A binder for this NIPSNAP domain-containing protein from bacteria faces a chemically mixed surface. Methionine, leucine and phenylalanine side chains lie among glutamates and aspartates on a helical stretch beside a β-sheet. The problem is to cover the nonpolar groups without stripping water from charges that then find no partner.

The target sequence is: MKAKVVEKVKFAPGKWKEAGALMKNFMEMAQKQGFPPVKIYGFISGGDVVQTLNFVTDWDSLGNMETVMDKMFSDPRMLEMMEKWSNVVESHEVSILKELSPEELGM

The starting binder, a 117-residue nanobody, is: QVQLQESGGGLVEAGGSLRLSCLGSGLTDDIRFEGWFRQAPGKEREFVASINWSSGKTNYADSVKGRFTISRDNAKNTVYLQMSSLKPEDTAVYYCAGVDYMFRMVWGQGTQVTVSS

The two are predicted to dock like this:
């Protein structure tokens, strides 16, 4: 089952430089571990426009996603990086989406 | 939601041993990584040890290698930190932490370890 993962991250005020360095490290690790391309979206409008980004990845299956995530969590630095991340974000929300066809909706 | 609760802290003499416990409750099946951090007065919180939930692989800070051992009892949803050859420099509040499959981090409230000389 294909999945689209959307990670909505709101950053703490004044933490952009530290957050940027951490994001670079996460992205390098993700590329080495077989993540699909990460697309980054900002808000042009809406209630979340202030310091909020969406990181979007498309996965061939949940099983492939679990395998890649398990490899990332095998890196001894992961827990340390997550601790630092907790200091620079106000929130980190993750949604896993399935594309639906009109037929699945009775259309 | 996962909740973590530390126990086992206390006062111990240098050279002594202490075992910390971190009991998990709630949706613990989502946890992929667990570990310990510590924070001494006036210092930044630092990494101590970690264990990968599925593989059992461990990692340690250089300052504790050979003296501390992290382990997990899956049946009890409990992570342990066995501390041996304790030094005054190990005095800190020790925090249990976990990271779930969705990159959510959870923390315990901390337990004080005091190592007297």
């Amino acid at each position: 089952m294909k999945a689209k993962v959307v990670e909505k991250v709101k950053f703490a005020p004044g933490k952009w430089k530290e957050a940027g360095a951490l994001m670079k490290n996460f992205m390098e690790m993700a590329q080495k571990q077989g993540f699909p391309p990460v697309k980054i979206y900002g808000f042009i409008s809406g209630g979340d426009v202030v310091q909020t980004l969406n990181f979007v990845t498309d996965w061939d299956s949940l099983g492939n996603m679990e395998t890649v995530m398990d490899k990332m969590f095998s890196d001894p630095r992961m827990l340390e990086m997550m601790e630092k991340w907790s200091n620079v974000v106000e929130s980190h929300e993750v949604s896993i989406l399935k594309e639906l066809s009109p037929e699945e909706l009775g259309m | 939601q996962v909740q973590l609760q530390e126990s086992g802290g206390g006062l111990v003499e240098a050279g002594g041993s202490l075992r910390l416990s971190c009991l998990g409750s709630g949706l613990t099946d989502d946890i992929r990584f667990e570990g310990w951090f510590r924070q001494a007065p006036g210092k930044e919180r630092e990494f101590v040890a970690s264990i990968n939930w599925s593989s059992g692989k461990t990692n340690y800070a250089d300052s504790v290698k050979g003296r501390f051992t992290i382990s997990r009892d899956n049946a009890k949803n409990t992570v342990y930190l066995q501390m041996s050859s304790l030094k005054p420099e190990d005095t800190a509040v020790y925090y249990c932490a976990g990271v779930d499959y969705m990159f959510r981090m959870v923390w315990g409230q901390g337990t004080q370890v005091t190592v007297s000389s």

Residues are numbered sequentially along each chain rather than by an antibody scheme. All structures and binding effects described here are computed, not measured. Each variant is compared with its parent, the best design up to that point.

In the starting model, the binder's three complementarity-determining regions (CDRs) gather around the target's F73, M78, L79 and M82, while framework residues F37, R45 and W107 meet the target's E83.

## Variant 1: R32H

The binder's R32, in CDR1, forms a salt bridge with the target's D70 and rests against F73. With histidine in its place, the design ranks lower and has no reliable pose. Histidine is shorter and mostly uncharged, so the lost ion pair may matter in this parent.

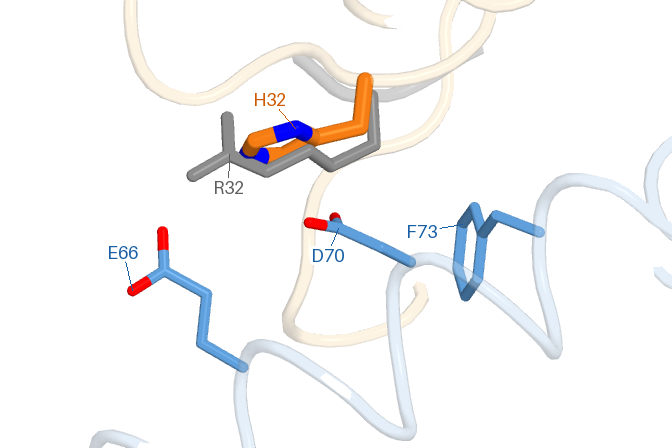
R32H near the target's E66, D70 and F73, with the old side chain gray, the new one orange and target residues blue. Dashes in these pictures mark polar contacts in a single prediction; the text counts only contacts that most of the models share.

## Variant 2: F103K

F103, in CDR3, lies among the target's M69, M72, F73, M78 and M82. Lysine here leaves the ranking essentially unchanged, and the parent stays. K103 still touches F73 and M82 and forms a salt bridge with the target's E7. The new polar contact may offset the lost aromatic packing.

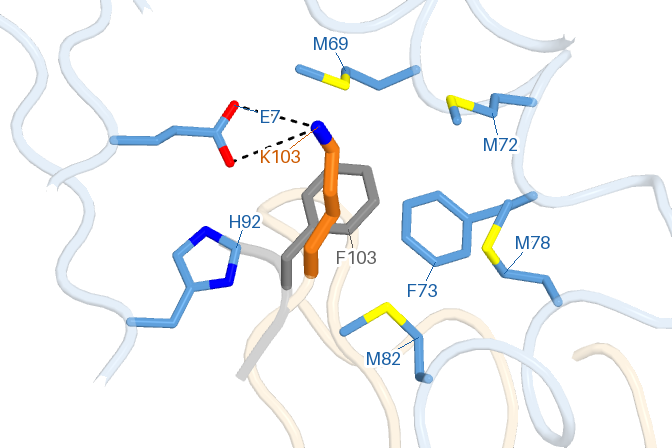
F103K with the target's E7, M69, M72, F73, M78, M82 and H92.

## Variant 3: K57V+M102N

K57, in CDR2, has no stable contact with the target, and M102, in CDR3, touches its V94. The pair of edits is expected to help, and this variant becomes the parent.

V57 now meets the target's P76, N102 stays against V94, and the binder's Y101 gains a hydrogen bond to the target's D70. Valine offers a compact nonpolar surface suited to a proline ring, but neither edit can be credited separately.

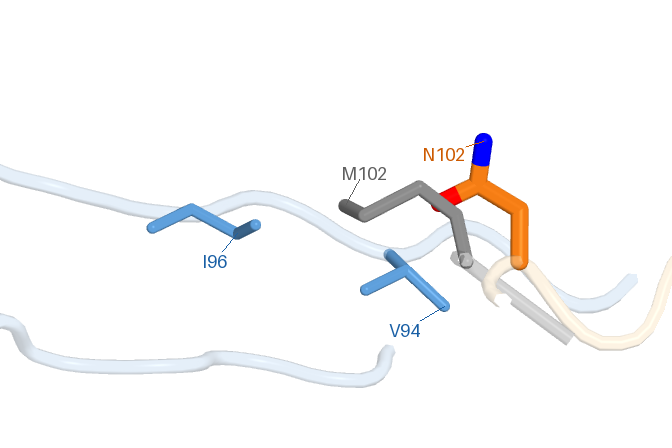
M102N with the target's V94 and I96.

## Variant 4: F103N

In the new parent, F103 contacts the target's F26, F73, M78, M82 and H92. The asparagine variant ranks higher and is carried forward.

N103 hydrogen-bonds to the target's E7 while touching M82 and H92. Its neighbors N102 and R104 gain hydrogen bonds to the target backbone at V94 and H92, respectively, although the binder's Y101 loses its contacts with the target's M69, D70 and F73. A small polar side chain probably lets CDR3 settle along the strand, exchanging nonpolar contact for directional bonds.

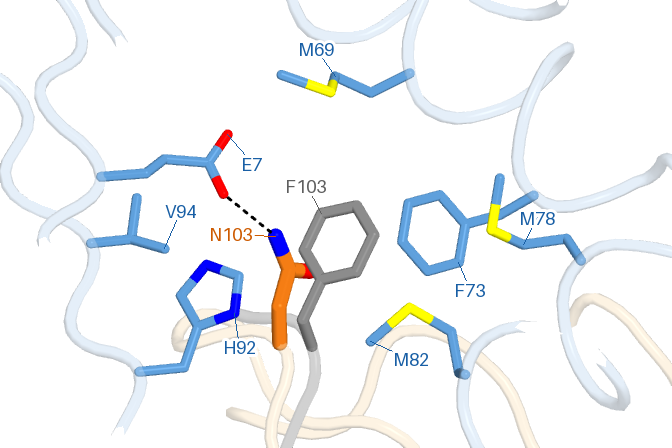
F103N with the target's E7, M69, F73, M78, M82, H92 and V94.

## Variant 5: E34N+V99D

E34, in CDR1, only grazes the target's L79, while V99, in CDR3, sits against M82. Together the edits are expected to hurt greatly, and no dependable pose emerges. Aspartate at 99 would press a charge against nonpolar surface, a plausible cause, though E34N may contribute.

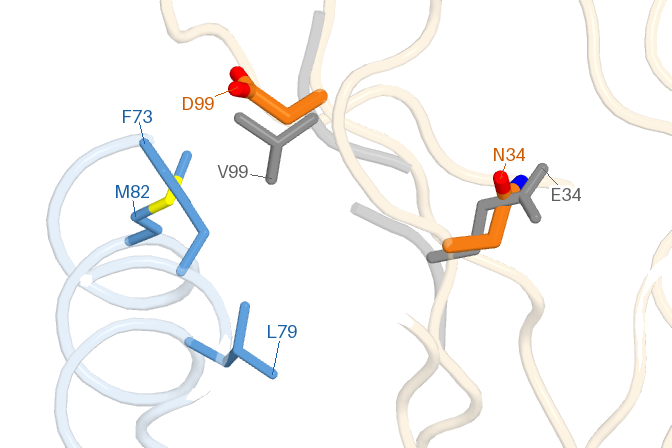
V99D and E34N with the target's F73, L79 and M82.

## Variant 6: G35D+R104N

G35, in CDR1, lies at the margin of the target's L79. R104 rests on the target's H92 and hydrogen-bonds to its backbone. This variant ranks far lower, and its placement is uncertain. Aspartate adds bulk and charge near a leucine where glycine had no side chain, but this comparison alone cannot separate the edits.

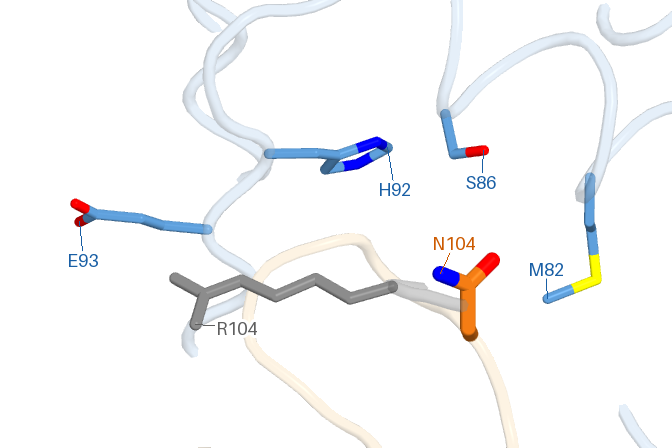
R104N with the target's M82, S86, H92 and E93.

## Variant 7: N59D+Y101V

N59, in CDR2, contacts the target's P76, and Y101 now only brushes V94. The combination is expected to hurt severely, leaving no trustworthy pose. An added carboxylate may be unwelcome on this acidic surface, or the tyrosine may support the shape of CDR3. The sparse contacts do not settle the matter.

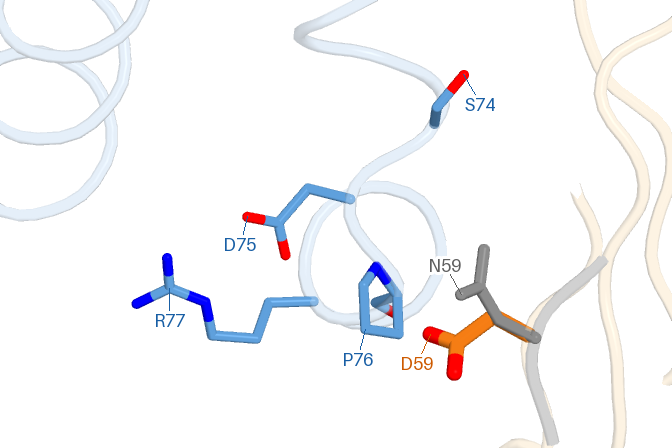
N59D laid onto the parent's pose, with the target's S74, D75, P76 and R77.

## Variant 8: N103Y

N103 hydrogen-bonds to the target's E7 and touches M82 and H92. Tyrosine ranks lower, so asparagine remains.

Y103 lies against the target's F73, M82, H92 and V94, but the bond to E7 disappears, as does the bond from the binder's R104 to the H92 backbone. Like phenylalanine, the ring seems to provide packing at the expense of the loop's fit to the strand.

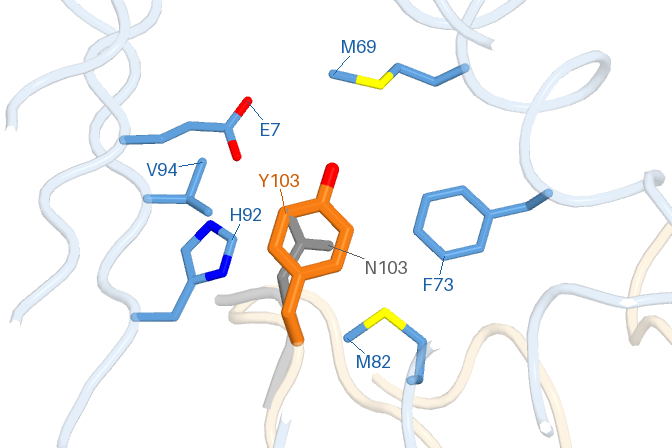
N103Y with the target's E7, M69, F73, M82, H92 and V94.

## Variant 9: E34T+Y101F+M105Y

E34 and Y101 make only glancing contact with the target, whereas M105, in CDR3, nestles among its L79, M82, E83 and S86. The triple variant ranks far lower and cannot be placed with confidence. A rigid tyrosine may fit poorly where flexible methionine follows the helix surface, although the other edits remain possible causes.

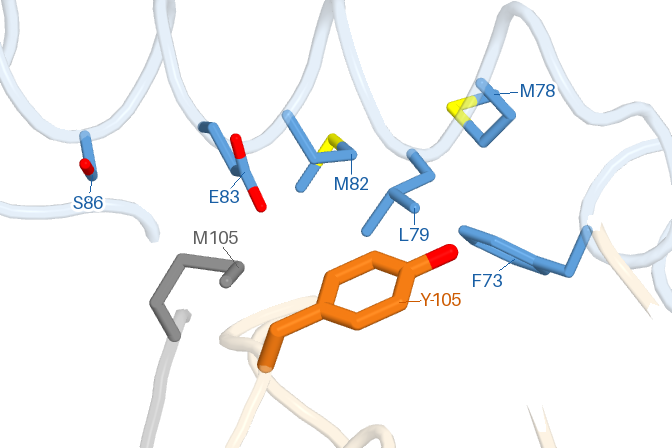
M105Y with the target's F73, M78, L79, M82, E83 and S86.

## Variant 10: G35K+N102A+R104Y

G35 is close to the target's L79, while N102 and R104 bond to its backbone at V94 and H92. N102 also touches the target's E93. These edits are expected to hurt heavily, and the pose is unresolved. Lysine could crowd the space at 35, while the CDR3 edits could disturb the loop's alignment with the strand.

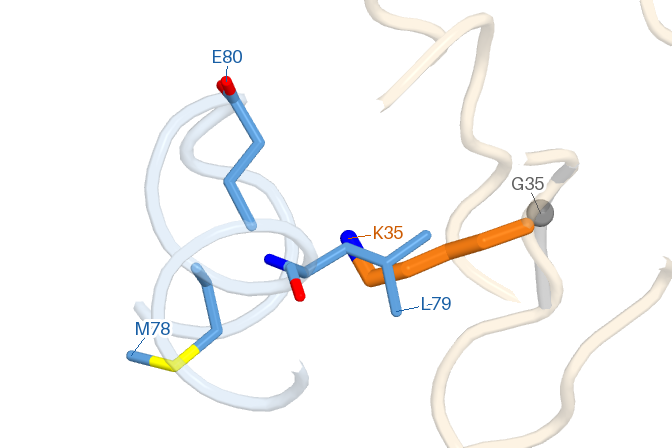
G35K laid onto the parent's pose, with the target's M78, L79 and E80.

## Variant 11: N103K

Lysine replaces the asparagine that bonds to the target's E7 and contacts M82 and H92. The variant ranks lower than the parent.

K103 forms a salt bridge with E7 and keeps the M82 and H92 contacts, yet the binder's N102 and R104 both lose their bonds to the target backbone. The longer side chain may hold the loop away from the strand. Across the residues tried at 103, a compact fit appears to matter more than complementary charge or aromatic surface.

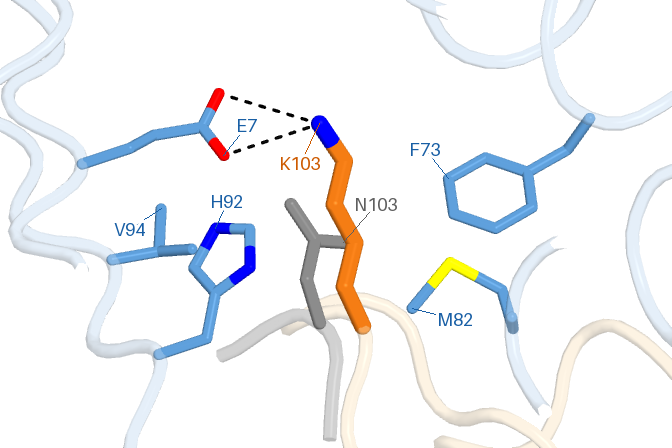
N103K with the target's E7, F73, M82, H92 and V94.

## Variant 12: S54R+R104N

S54, in CDR2, scarcely reaches the target's D70, and R104 both touches H92 and bonds to its backbone. The edits are expected to help, and both pass into the next parent.

R54 forms a salt bridge with D70, a possible source of the gain. N104 retains the backbone bond, which therefore does not require arginine. Since R104N is tolerated here, G35D becomes the likelier cause of the loss in variant 6.

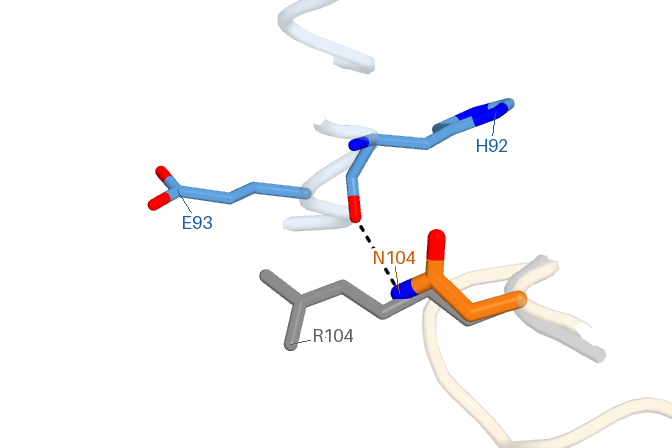
R104N with the target's H92 and E93.

## Variant 13: F33L+E34V+N52T

F33, in CDR1, lies against the target's F73, M78 and L79, and E34 grazes L79. N52, in CDR2, hydrogen-bonds to the backbone of the target's F73. This variant ranks far higher and becomes the parent.

L33 keeps the same partners, V34 remains marginal, and T52 rests on F73 and S74. The binder's R32 gains a salt bridge with the target's E66 and contact with M69, while R54 loses its bridge to D70. Smaller side chains may seat the loops better, and removing E34 may ease repulsion from the acidic target. Charge removal cannot be assumed sufficient, since E34N and E34T appeared in much lower-ranked variants. No single edit is isolated.

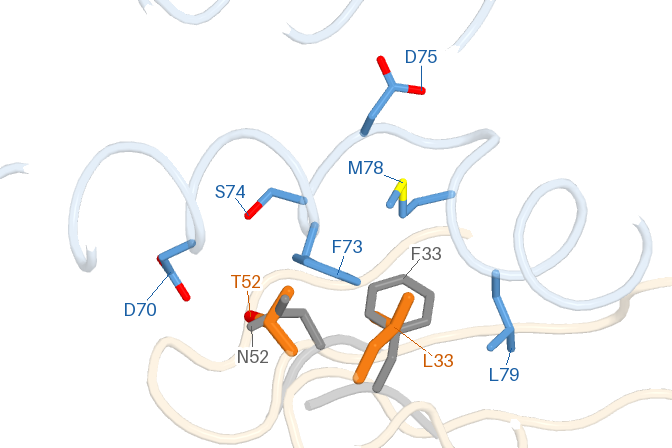
F33L and N52T with the target's D70, F73, S74, D75, M78 and L79.

## Variant 14: N59T+M105E

N59 now bonds to the backbone of the target's S74 and touches P76, while M105 still meets L79, M82, E83 and S86. A large drop in rank follows, with no credible pose. Glutamate at 105 would bring a charge against nonpolar residues and close to the like-charged E83. Threonine at 59 may also fail to reproduce the backbone bond.

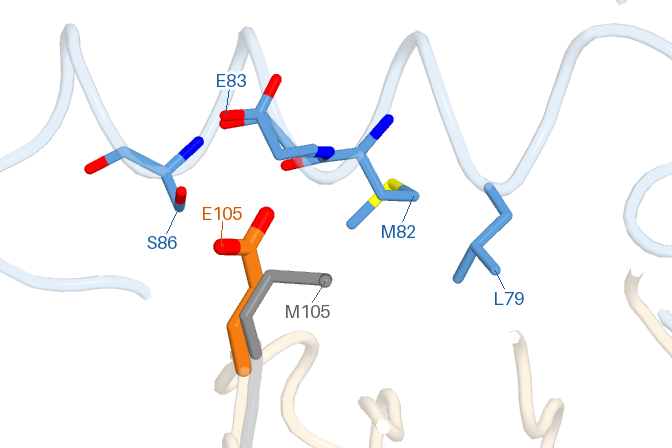
M105E laid onto the parent's pose, with the target's L79, M82, E83 and S86.

## Variant 15: N59Q+N102I+M105H

N59 and N102 bond to the target backbone at S74 and V94, and M105 covers the helix around M82. Changing all three is expected to hurt greatly, and the binding geometry is again uncertain. Glutamine alters the amide's reach, isoleucine has no polar side-chain group, and histidine is more rigid and polar than methionine. Any of these could be responsible.

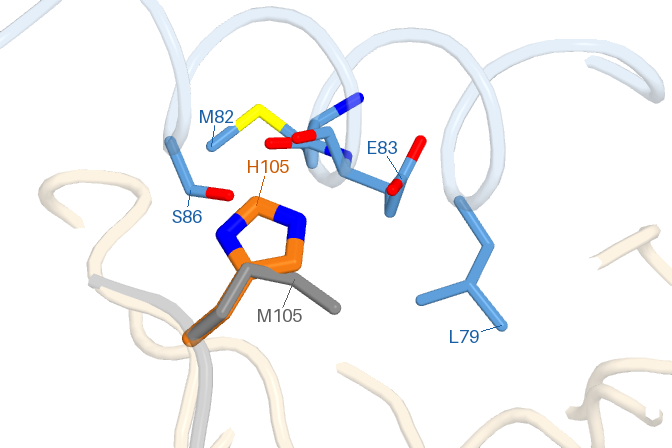
M105H laid onto the parent's pose, with the target's L79, M82, E83 and S86.

## Variant 16: G35H+S55D

G35 has only a fleeting contact with the target's L79, and S55, in CDR2, hydrogen-bonds to D70. The variant ranks far lower.

H35 reaches L79, but the binder's L33 loses the target's M78 and L79, and R32 loses its bridge to E66. D55 has no lasting contact. Histidine may displace CDR1, consistent with the poor outcomes of every variant that enlarges position 35, while aspartate at 55 would be repelled by D70.

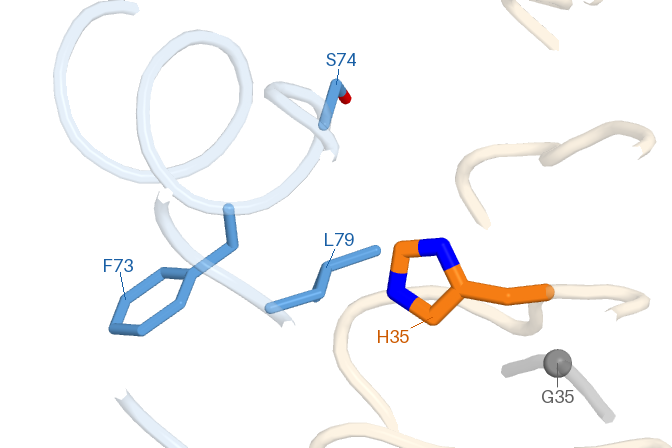
G35H with the target's F73, S74 and L79.

## Variant 17: S50D

S50, in CDR2, touches the target's L79. With aspartate, the design ranks about level with the parent, which is retained. D50 keeps the same contact. A charge beside leucine might seem costly, and the contacts do not explain why it is tolerated.

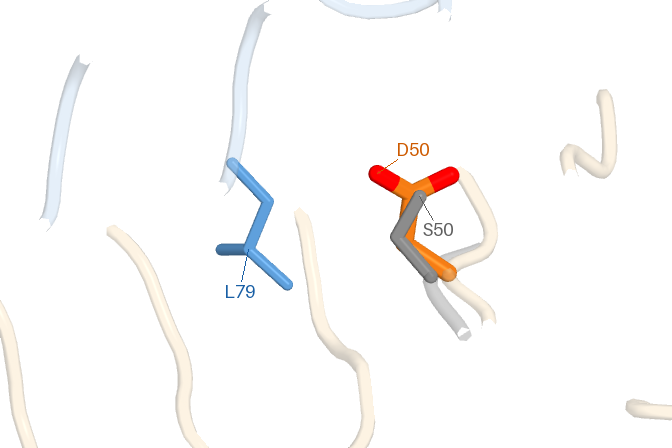
S50D with the target's L79.

## Variant 18: R32H+T52Y

R32 pairs with the target's E66 and lies against M69 and F73, while T52 touches F73 and S74. The edits are expected neither to help nor to hurt appreciably, so they are not kept.

H32 retains only F73. Y52 rests on F73 and hydrogen-bonds to the target's D70, and the binder's R54 regains its bridge to D70 as S55 loses its bond there. These contacts may compensate for the missing arginine. Compared with variant 1, the result suggests that the cost of R32H depends on its surroundings.

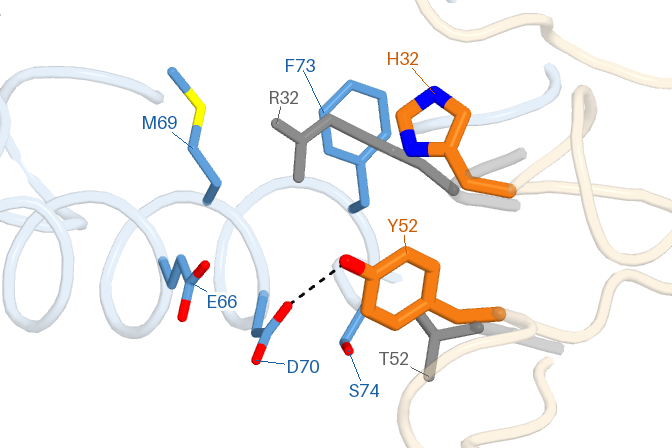
T52Y and R32H with the target's E66, M69, D70, F73 and S74.

## What the site asks of a binder

The best design is variant 13, which carries F33L+E34V+N52T+S54R+K57V+M102N+F103N+R104N. It ranks far higher than the start, and its interface is predicted with confidence.

Its sequence is: QVQLQESGGGLVEAGGSLRLSCLGSGLTDDIRLVGWFRQAPGKEREFVASITWRSGVTNYADSVKGRFTISRDNAKNTVYLQMSSLKPEDTAVYYCAGVDYNNNMVWGQGTQVTVSS

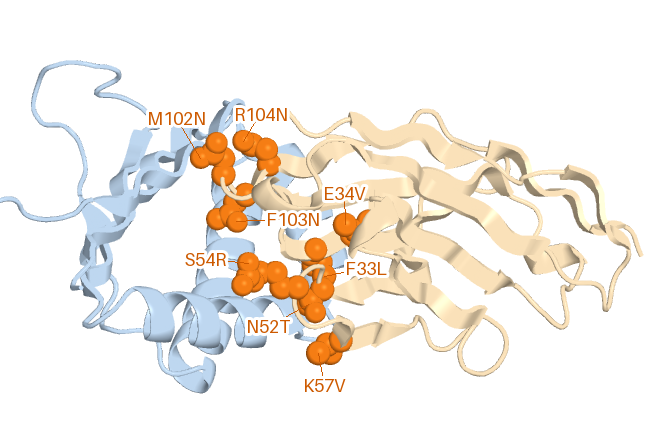
The final complex, with the target pale blue, the binder pale orange and side chains that differ from the start as orange spheres.

The predictions favor nonpolar side chains of moderate size over the target's F73, M78, L79 and M82, supplied by the binder's L33, V99 and M105. Framework residues F37, F47 and W107 extend this cover along L79, E80 and E83. Around it, the favored design answers target acids with positive charges or hydrogen-bond donors: R32 at E66, R45 at E83 and S55 at D70.

Along the strand, the predictions favor short polar residues at binder positions 102 to 104, bonding to the target's E7 and to the backbone of H92 and V94. The evidence is clearest at 103, where asparagine ranks above phenylalanine, tyrosine and lysine. The binder's N59 provides another backbone bond at the target's S74.

The predictions disfavor a bulky or charged side chain at binder position 35, acids at 55, 99 or 105, rings at 105, and replacement of N59. These cautions all come from combined edits and are correspondingly less certain. At 103, they plainly disfavor extra packing or a salt bridge gained at the cost of the neighboring bonds to the target backbone.